# Fitting a nanobody to thioredoxin

The target is thioredoxin, a small redox protein, from an Alphaproteobacteria bacterium.

Target sequence: MKVINDGEFAAEIQNSDVPVLVDFFAEWCSPCRQLTPVLEEVSNELGGKLKVVKMNIDDSPETPTNFGVRGIPTLIMFKNGEAVATHTGAMTKSKLTAWLNEQLD

Starting nanobody: EVQLVESGGGLVQPGGSLRLSCAASGYTFSRLDMGWYRQAPGKGREFVAAIFWDGGTTYADSVKGRFTISRDNSKNTVYLQMNSLRAEDTAVYYCAAAISTTASERYWGQGTQVTVSS

Here is the predicted structure of the unmutated complex.
Amino acid sequence: MKVINDGEFAAEIQNSDVPVLVDFFAEWCSPCRQLTPVLEEVSNELGGKLKVVKMNIDDSPETPTNFGVRGIPTLIMFKNGEAVATHTGAMTKSKLTAWLNEQLD
Amino acid sequence: EVQLVESGGGLVQPGGSLRLSCAASGYTFSRLDMGWYRQAPGKGREFVAAIFWDGGTTYADSVKGRFTISRDNSKNTVYLQMNSLRAEDTAVYYCAAAISTTASERYWGQGTQVTVSS
């Protein structure tokens, strides 16, 4: 999964033909470490239906502030340049899949 | 709810050492991931080091081999041992905490000044 920074964010969201899921994380975040392998599995299964990127909130603090991200990990889905759904916390594979399918309808 | 108080900052010559402490309260310390950040004048906060609830550690490349993070759960305290200090290490050092078992915002201390100057 690609890690993007504050400078890349607008282009990654605006230029995508599919919804973009952004995972806001940090290196020293125990539940972030739990979420990463689950997110990789689901991202691979969805293939081209969803673009998944990660943002390190320590390296790129502007974007999480702009979207009101306080707790990590936080997932925000963007469609057509707009934030449409937010989930805070790690999830099991089945919960993540269900949540994403609700948004991809 | 998590309260953090840093201490141990001061003025030190290049090549010297300091030990920073951070006392935590308001939550079960053994369930906190703890970290140190620093902020030099005119710059953003920069990650320095972290120690997970289980004792695992990670360091910024700029401090590896010189700084050591540790924790004492009996004293609800995290430490940063800073050796071989350089002028570039001059900053306000902030203790940070996050709850390790669920999504957590970051809790921050007030900061302690470290100045490395001859």

The site spans target E27 to P31, R33, I57, D58, R70 to P73 and T88 to A90. Numbering runs sequentially along each chain, without an antibody scheme, and residues belong to the binder unless marked as the target's. All structures and binding effects here are computed, not measured. Each design modifies the best so far, called the incumbent.

## W53K, S104H

Q: Do W to K at position 53 and S to H at position 104 tend to improve or spoil predicted binding?

A: They tend to spoil predicted binding. In CDR3, S104 shares a backbone hydrogen bond with target I72, while W53 in CDR2 only grazes target S30. The variant has no reliable pose, leaving the cause open.

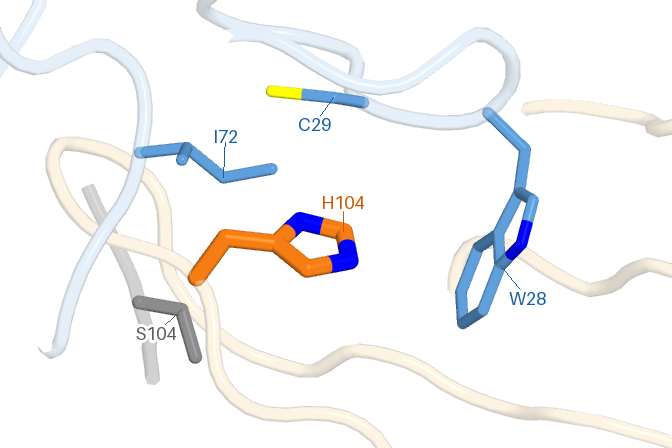
S to H at position 104 near target W28, C29 and I72, with the old side chain gray, the new orange and the target blue. These views use one predicted model apiece and draw its polar contacts as dashes; the discussion ignores those that don't recur across predictions.

## F52V, A98L

Q: Should I expect F to V at position 52 and A to L at position 98 to boost binding?

A: Yes, a large boost is predicted, and this becomes the incumbent. V52 keeps target W28 but gives up target C29 and R33. L98 reaches beyond target W28 to C29 and I72, plausibly filling hydrophobic space that alanine leaves empty.

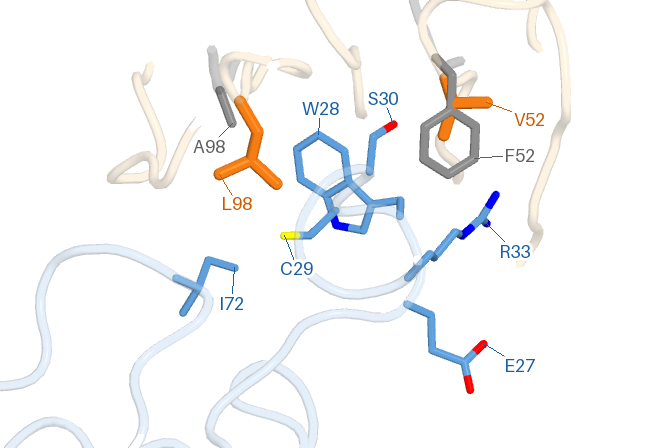
Substitutions to V52 and L98 near target W28, C29, R33 and I72.

## A96Y, R106Y

Q: Would one anticipate weaker predicted binding from A to Y at position 96 and R to Y at position 106?

A: Yes, predicted binding is much weaker. Y96 still touches target W28. Y106 trades a salt bridge with target D58 for broader packing and a backbone bond to target R70, while D33 loses its packing against target W28. Two tyrosines may fit awkwardly together.

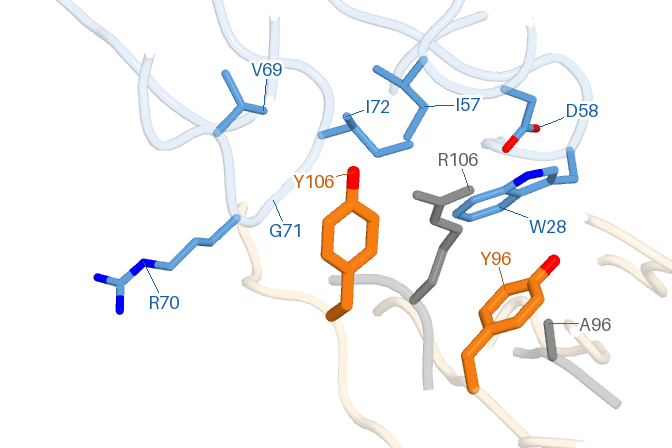
Substitutions to Y96 and Y106 near target W28, D58 and R70.

## S100L, T102K, S104E

Q: Are S to L at position 100, T to K at position 102 and S to E at position 104 harmful or helpful?

A: Very harmful, the prediction suggests. No dependable pose emerges. S100 and T102 only brush the target, but the new charges might unsettle the loop that bonds to target I72.

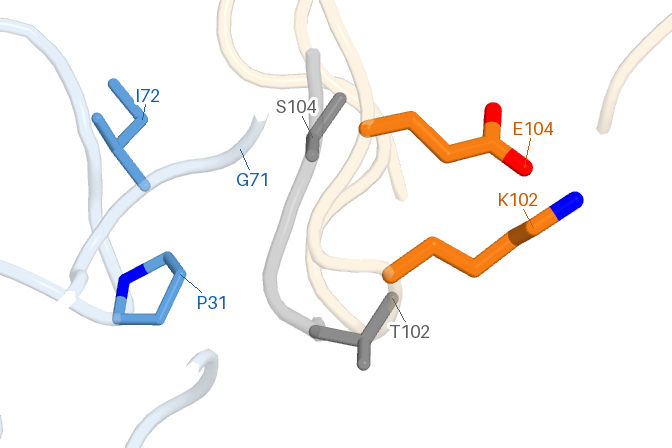
Substitutions to K102 and E104 near target P31, G71 and I72.

## D33T, L98Y, T102V

Q: Do D to T at position 33, L to Y at position 98 and T to V at position 102 improve or spoil predicted binding?

A: They spoil predicted binding badly. The pose is uncertain. Threonine may miss the hydrogen bonds that D33, in CDR1, makes to target S30, and tyrosine may overfill leucine's space.

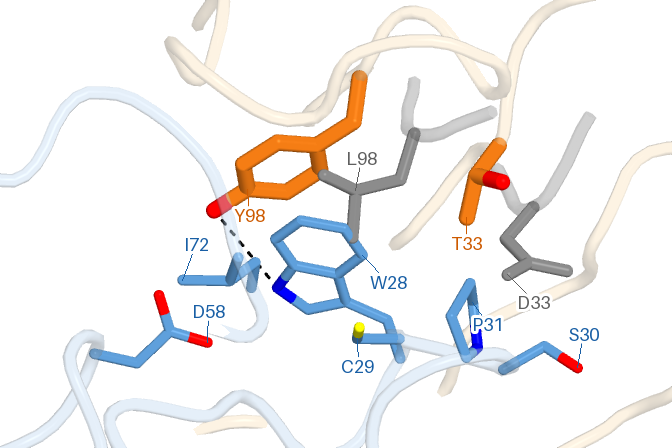
Substitutions to T33 and Y98 near target W28, S30 and I72.

## W53I, E105R, R106F

Q: Should I expect a boost from W to I at position 53, E to R at position 105 and R to F at position 106?

A: No, expect a decline. F106 gains packing and a backbone bond to target R70 but loses the salt bridge. R105 puts positive charge beside that same arginine, probably repelling it, and I53 makes no lasting contact.

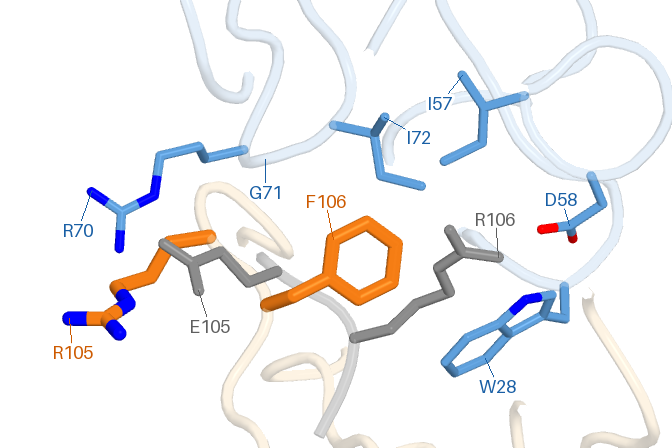
Substitutions to R105 and F106 near target D58 and R70.

## T58Y, L98R

Q: Would one anticipate weaker modelled binding from T to Y at position 58 and L to R at position 98?

A: Yes, modelled binding is far weaker. The variant cannot be placed reliably. T58 hardly meets the target, whereas L98 lies against target W28, C29 and I72, where burying a charge is probably costly.

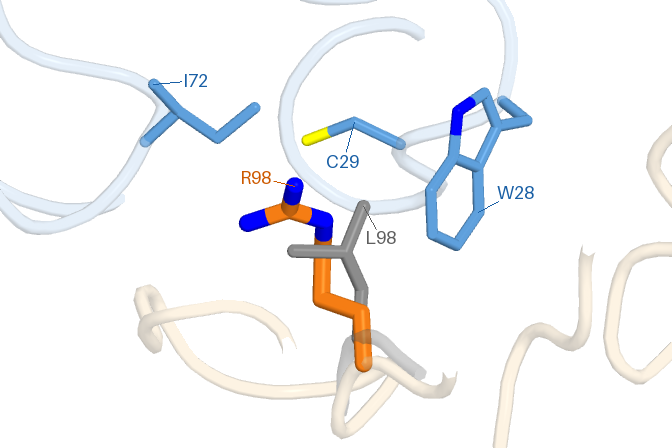
L to R at position 98 near target W28, C29 and I72.

## W53T, L98K, I99V

Q: Are W to T at position 53, L to K at position 98 and I to V at position 99 harmful or helpful?

A: Very harmful, as modelled. No trustworthy pose results. W53 and I99 are peripheral, so suspicion falls on lysine in leucine's nonpolar surroundings.

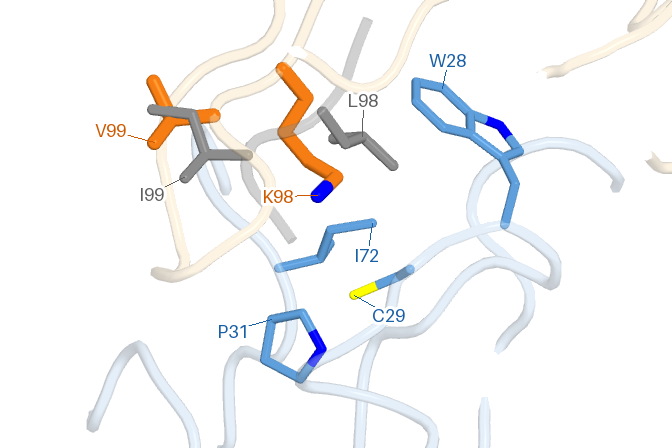
Substitutions to K98 and V99 near target W28, P31 and I72.

## D33I, I99V, T102I

Q: Do D to I at position 33, I to V at position 99 and T to I at position 102 improve or spoil computed binding?

A: They greatly spoil computed binding. The pose is unresolved even with L98 intact. Isoleucine's side chain cannot hydrogen-bond to target S30, a likely cost, since the other replaced residues only skim the target.

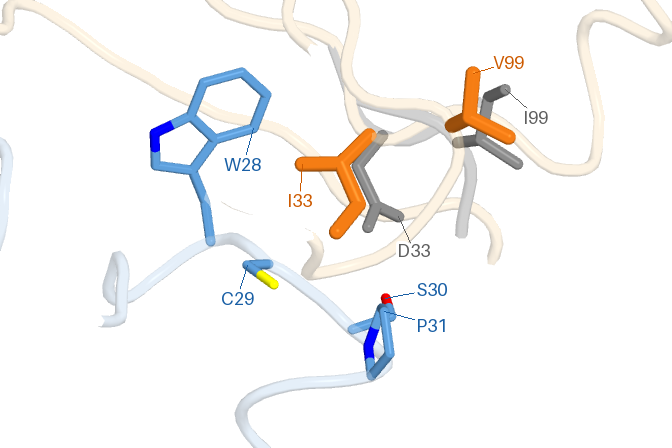
Substitutions to I33 and V99, laid onto the incumbent's pose near target S30 and P31.

## D33T, A96L, L98I

Q: Should I expect a boost from D to T at position 33, A to L at position 96 and L to I at position 98?

A: No, expect a steep decline. All the replaced residues touch target W28, and no convincing pose remains. Lost hydrogen bonds or altered side-chain shapes could be responsible.

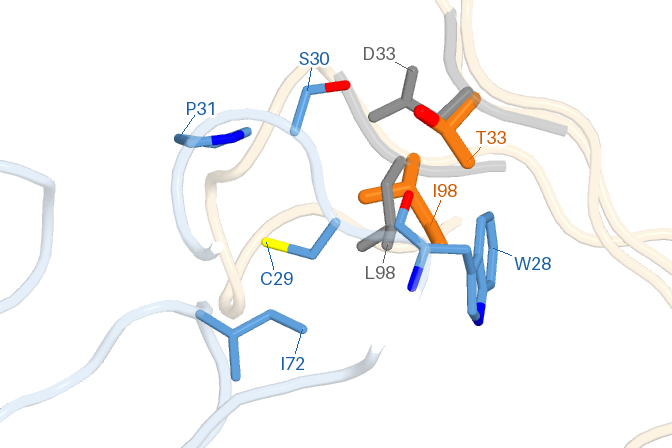
Substitutions to T33 and I98, laid onto the incumbent's pose near target W28 and S30.

## A96M, A97M

Q: Would one anticipate weaker computed binding from A to M at both positions 96 and 97?

A: Yes, computed binding is much weaker. M96 still meets target W28, and position 97 loses only a glancing touch. The contacts do not explain the drop.

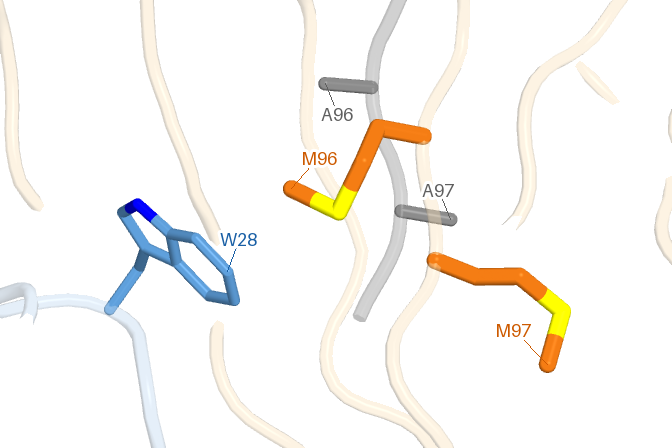
Substitutions to M96 and M97 near target W28.

## A96S, L98P, R106M

Q: Are A to S at position 96, L to P at position 98 and R to M at position 106 harmful or helpful?

A: Very harmful, by prediction. The binder's placement is uncertain. Proline may distort CDR3, and methionine cannot keep the salt bridge to target D58.

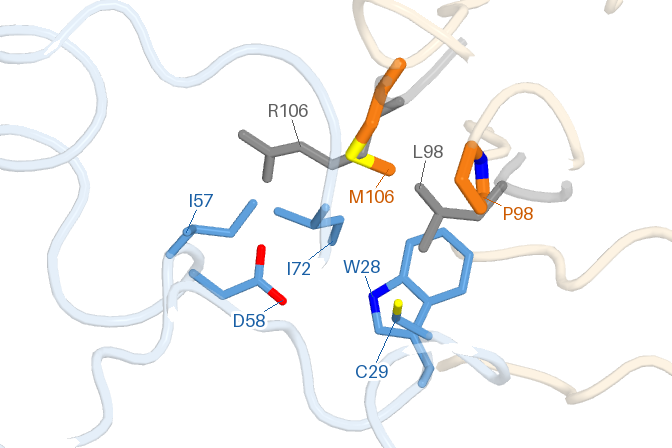
Substitutions to P98 and M106, laid onto the incumbent's pose near target W28 and D58.

## A50D, L98E

Q: Do A to D at position 50 and L to E at position 98 tend to improve or spoil predicted binding?

A: They spoil predicted binding severely. No reliable pose appears. Both replace nonpolar neighbours of target W28 with carboxylates, which probably resist leaving water.

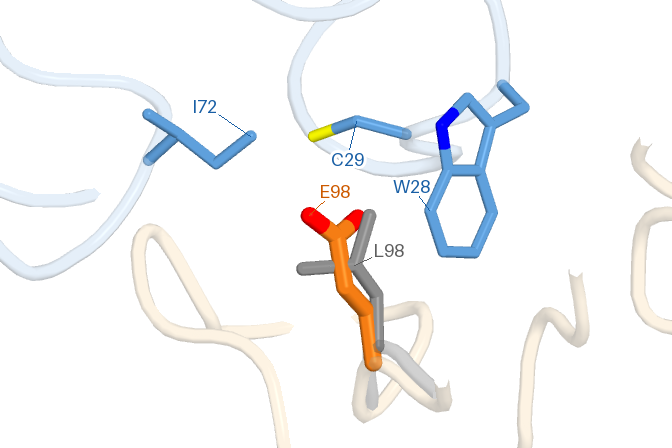
L to E at position 98, laid onto the incumbent's pose near target W28, C29 and I72.

## T58Y, A96F, R106I

Q: Should I expect a boost from T to Y at position 58, A to F at position 96 and R to I at position 106?

A: Yes, a boost is predicted, making this the incumbent. Y58 lies against target E27 and W28 and hydrogen-bonds to target R33. F96 and I106 both meet target W28, and backbone bonds join I106 to target R70 and T102 to target A90. Together these apparently outweigh the lost salt bridge. Y58's presence here also points to R98 as the earlier problem.

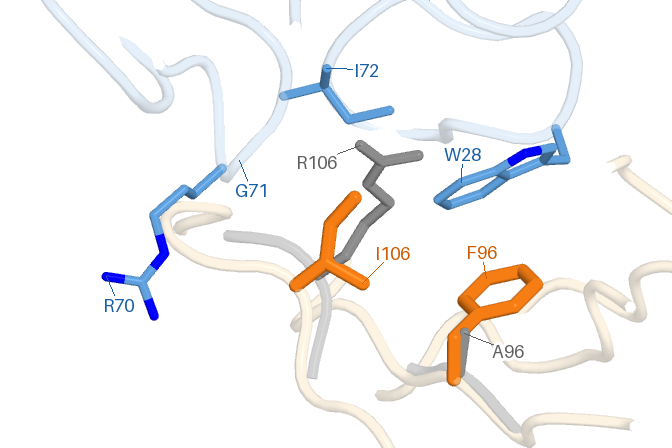
Substitutions to F96 and I106 near target W28, R70 and I72, with the old binder laid onto the new pose.

## Y58N, I99L, I106T

Q: Would one anticipate weaker predicted binding from Y to N at position 58, I to L at position 99 and I to T at position 106?

A: Yes, predicted binding is far weaker. N58 loses target E27 and R33, while T106 loses isoleucine's packing and backbone bond. Position 99 still grazes target P31, so the smaller polar residues seem the likelier cause.

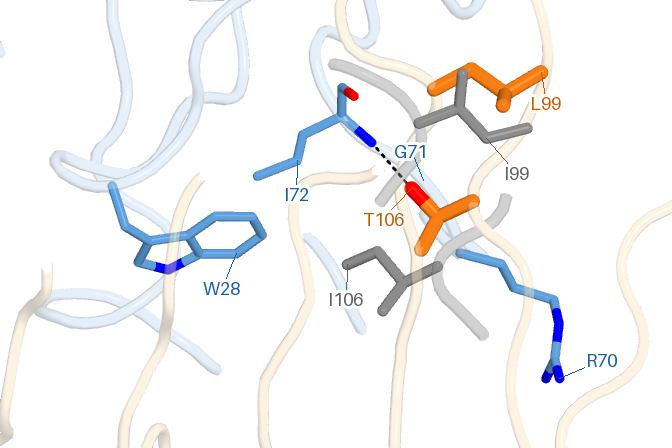
Substitutions to L99 and T106, with target W28, R70 and I72.

## Y58L, S104A, I106F

Q: Are Y to L at position 58, S to A at position 104 and I to F at position 106 harmful or helpful?

A: Harmful, as computed. F106 packs more widely and A104 gains a backbone bond to target I72. However, L58 cannot hydrogen-bond to target R33, and framework Y37 loses packing against target W28, which may matter more.

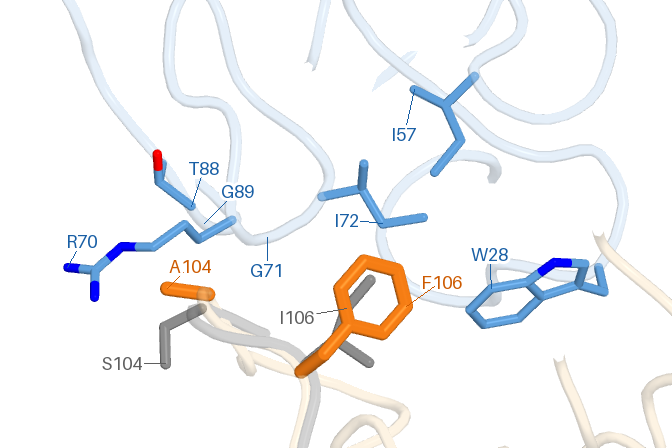
Substitutions to A104 and F106 near target W28, R70 and I72.

## V52M, F96G, T102D

Q: Do V to M at position 52, F to G at position 96 and T to D at position 102 improve or spoil modelled binding?

A: They spoil modelled binding badly. M52 adds contact with target S30 and R33, apparently too little to offset G96 losing target W28 and D102 losing the backbone bond to target A90.

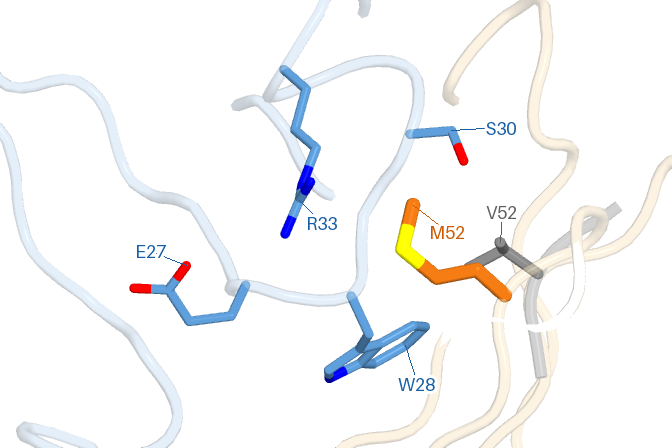
V to M at position 52 near target W28, S30 and R33.

## R31S, V52T, S100I

Q: Should I expect a boost from R to S at position 31, V to T at position 52 and S to I at position 100?

A: Yes, a boost is predicted, and this becomes the incumbent. I100 rests against target P31, which serine only grazes. That nonpolar contact may be the gain, since T52 loosens against target W28 and position 31 makes no steady contact either way.

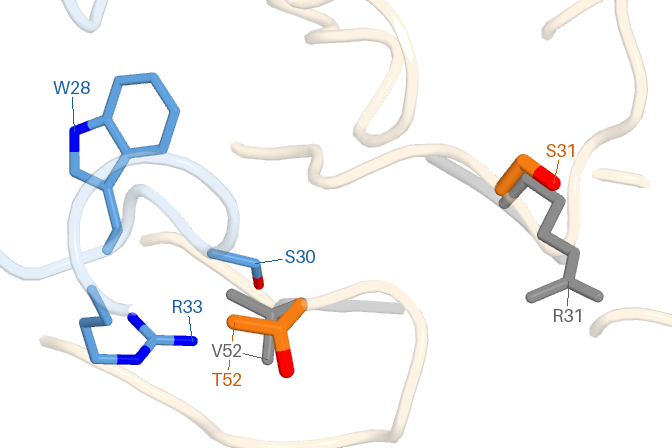
Substitutions to S31 and T52, with target W28, S30 and R33.

## What this target wants

The last incumbent is the best design overall, with predicted binding far better than the start.

Final nanobody: EVQLVESGGGLVQPGGSLRLSCAASGYTFSSLDMGWYRQAPGKGREFVAAITWDGGTYYADSVKGRFTISRDNSKNTVYLQMNSLRAEDTAVYYCFALIITTASEIYWGQGTQVTVSS

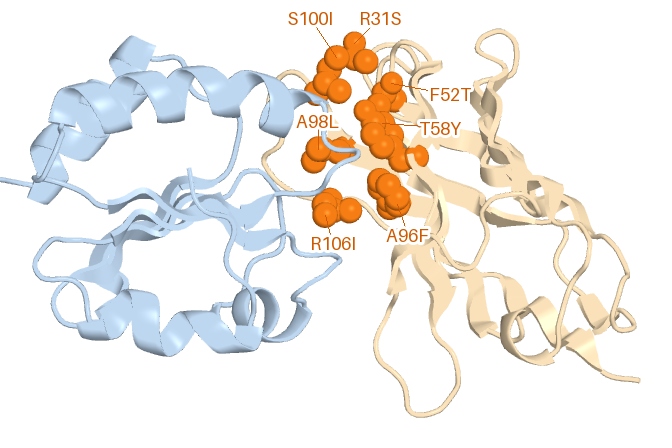
The final complex, with the target pale blue, the binder pale orange and side chains changed from the start as orange spheres.

The predictions favor surrounding target W28 with aromatic and nonpolar side chains: framework Y37 and F47, A50 and Y58 in CDR2, and F96, L98 and I106 in CDR3. Nonpolar L98, I100 and A103 cover target P31.

They also favor hydrogen bonds from D33 to target S30, Y37 to target W28 and D58, and Y58 to target R33, plus backbone bonds from T102 and I106 to target A90 and R70, respectively.

Because the substitutions come in groups, individual roles remain inferences. With that caution, the predictions argue against replacing D33 or L98, adding charge at positions 50, 102 or 104, placing arginine at 105 beside target R70, and shrinking Y58, F96 or I106.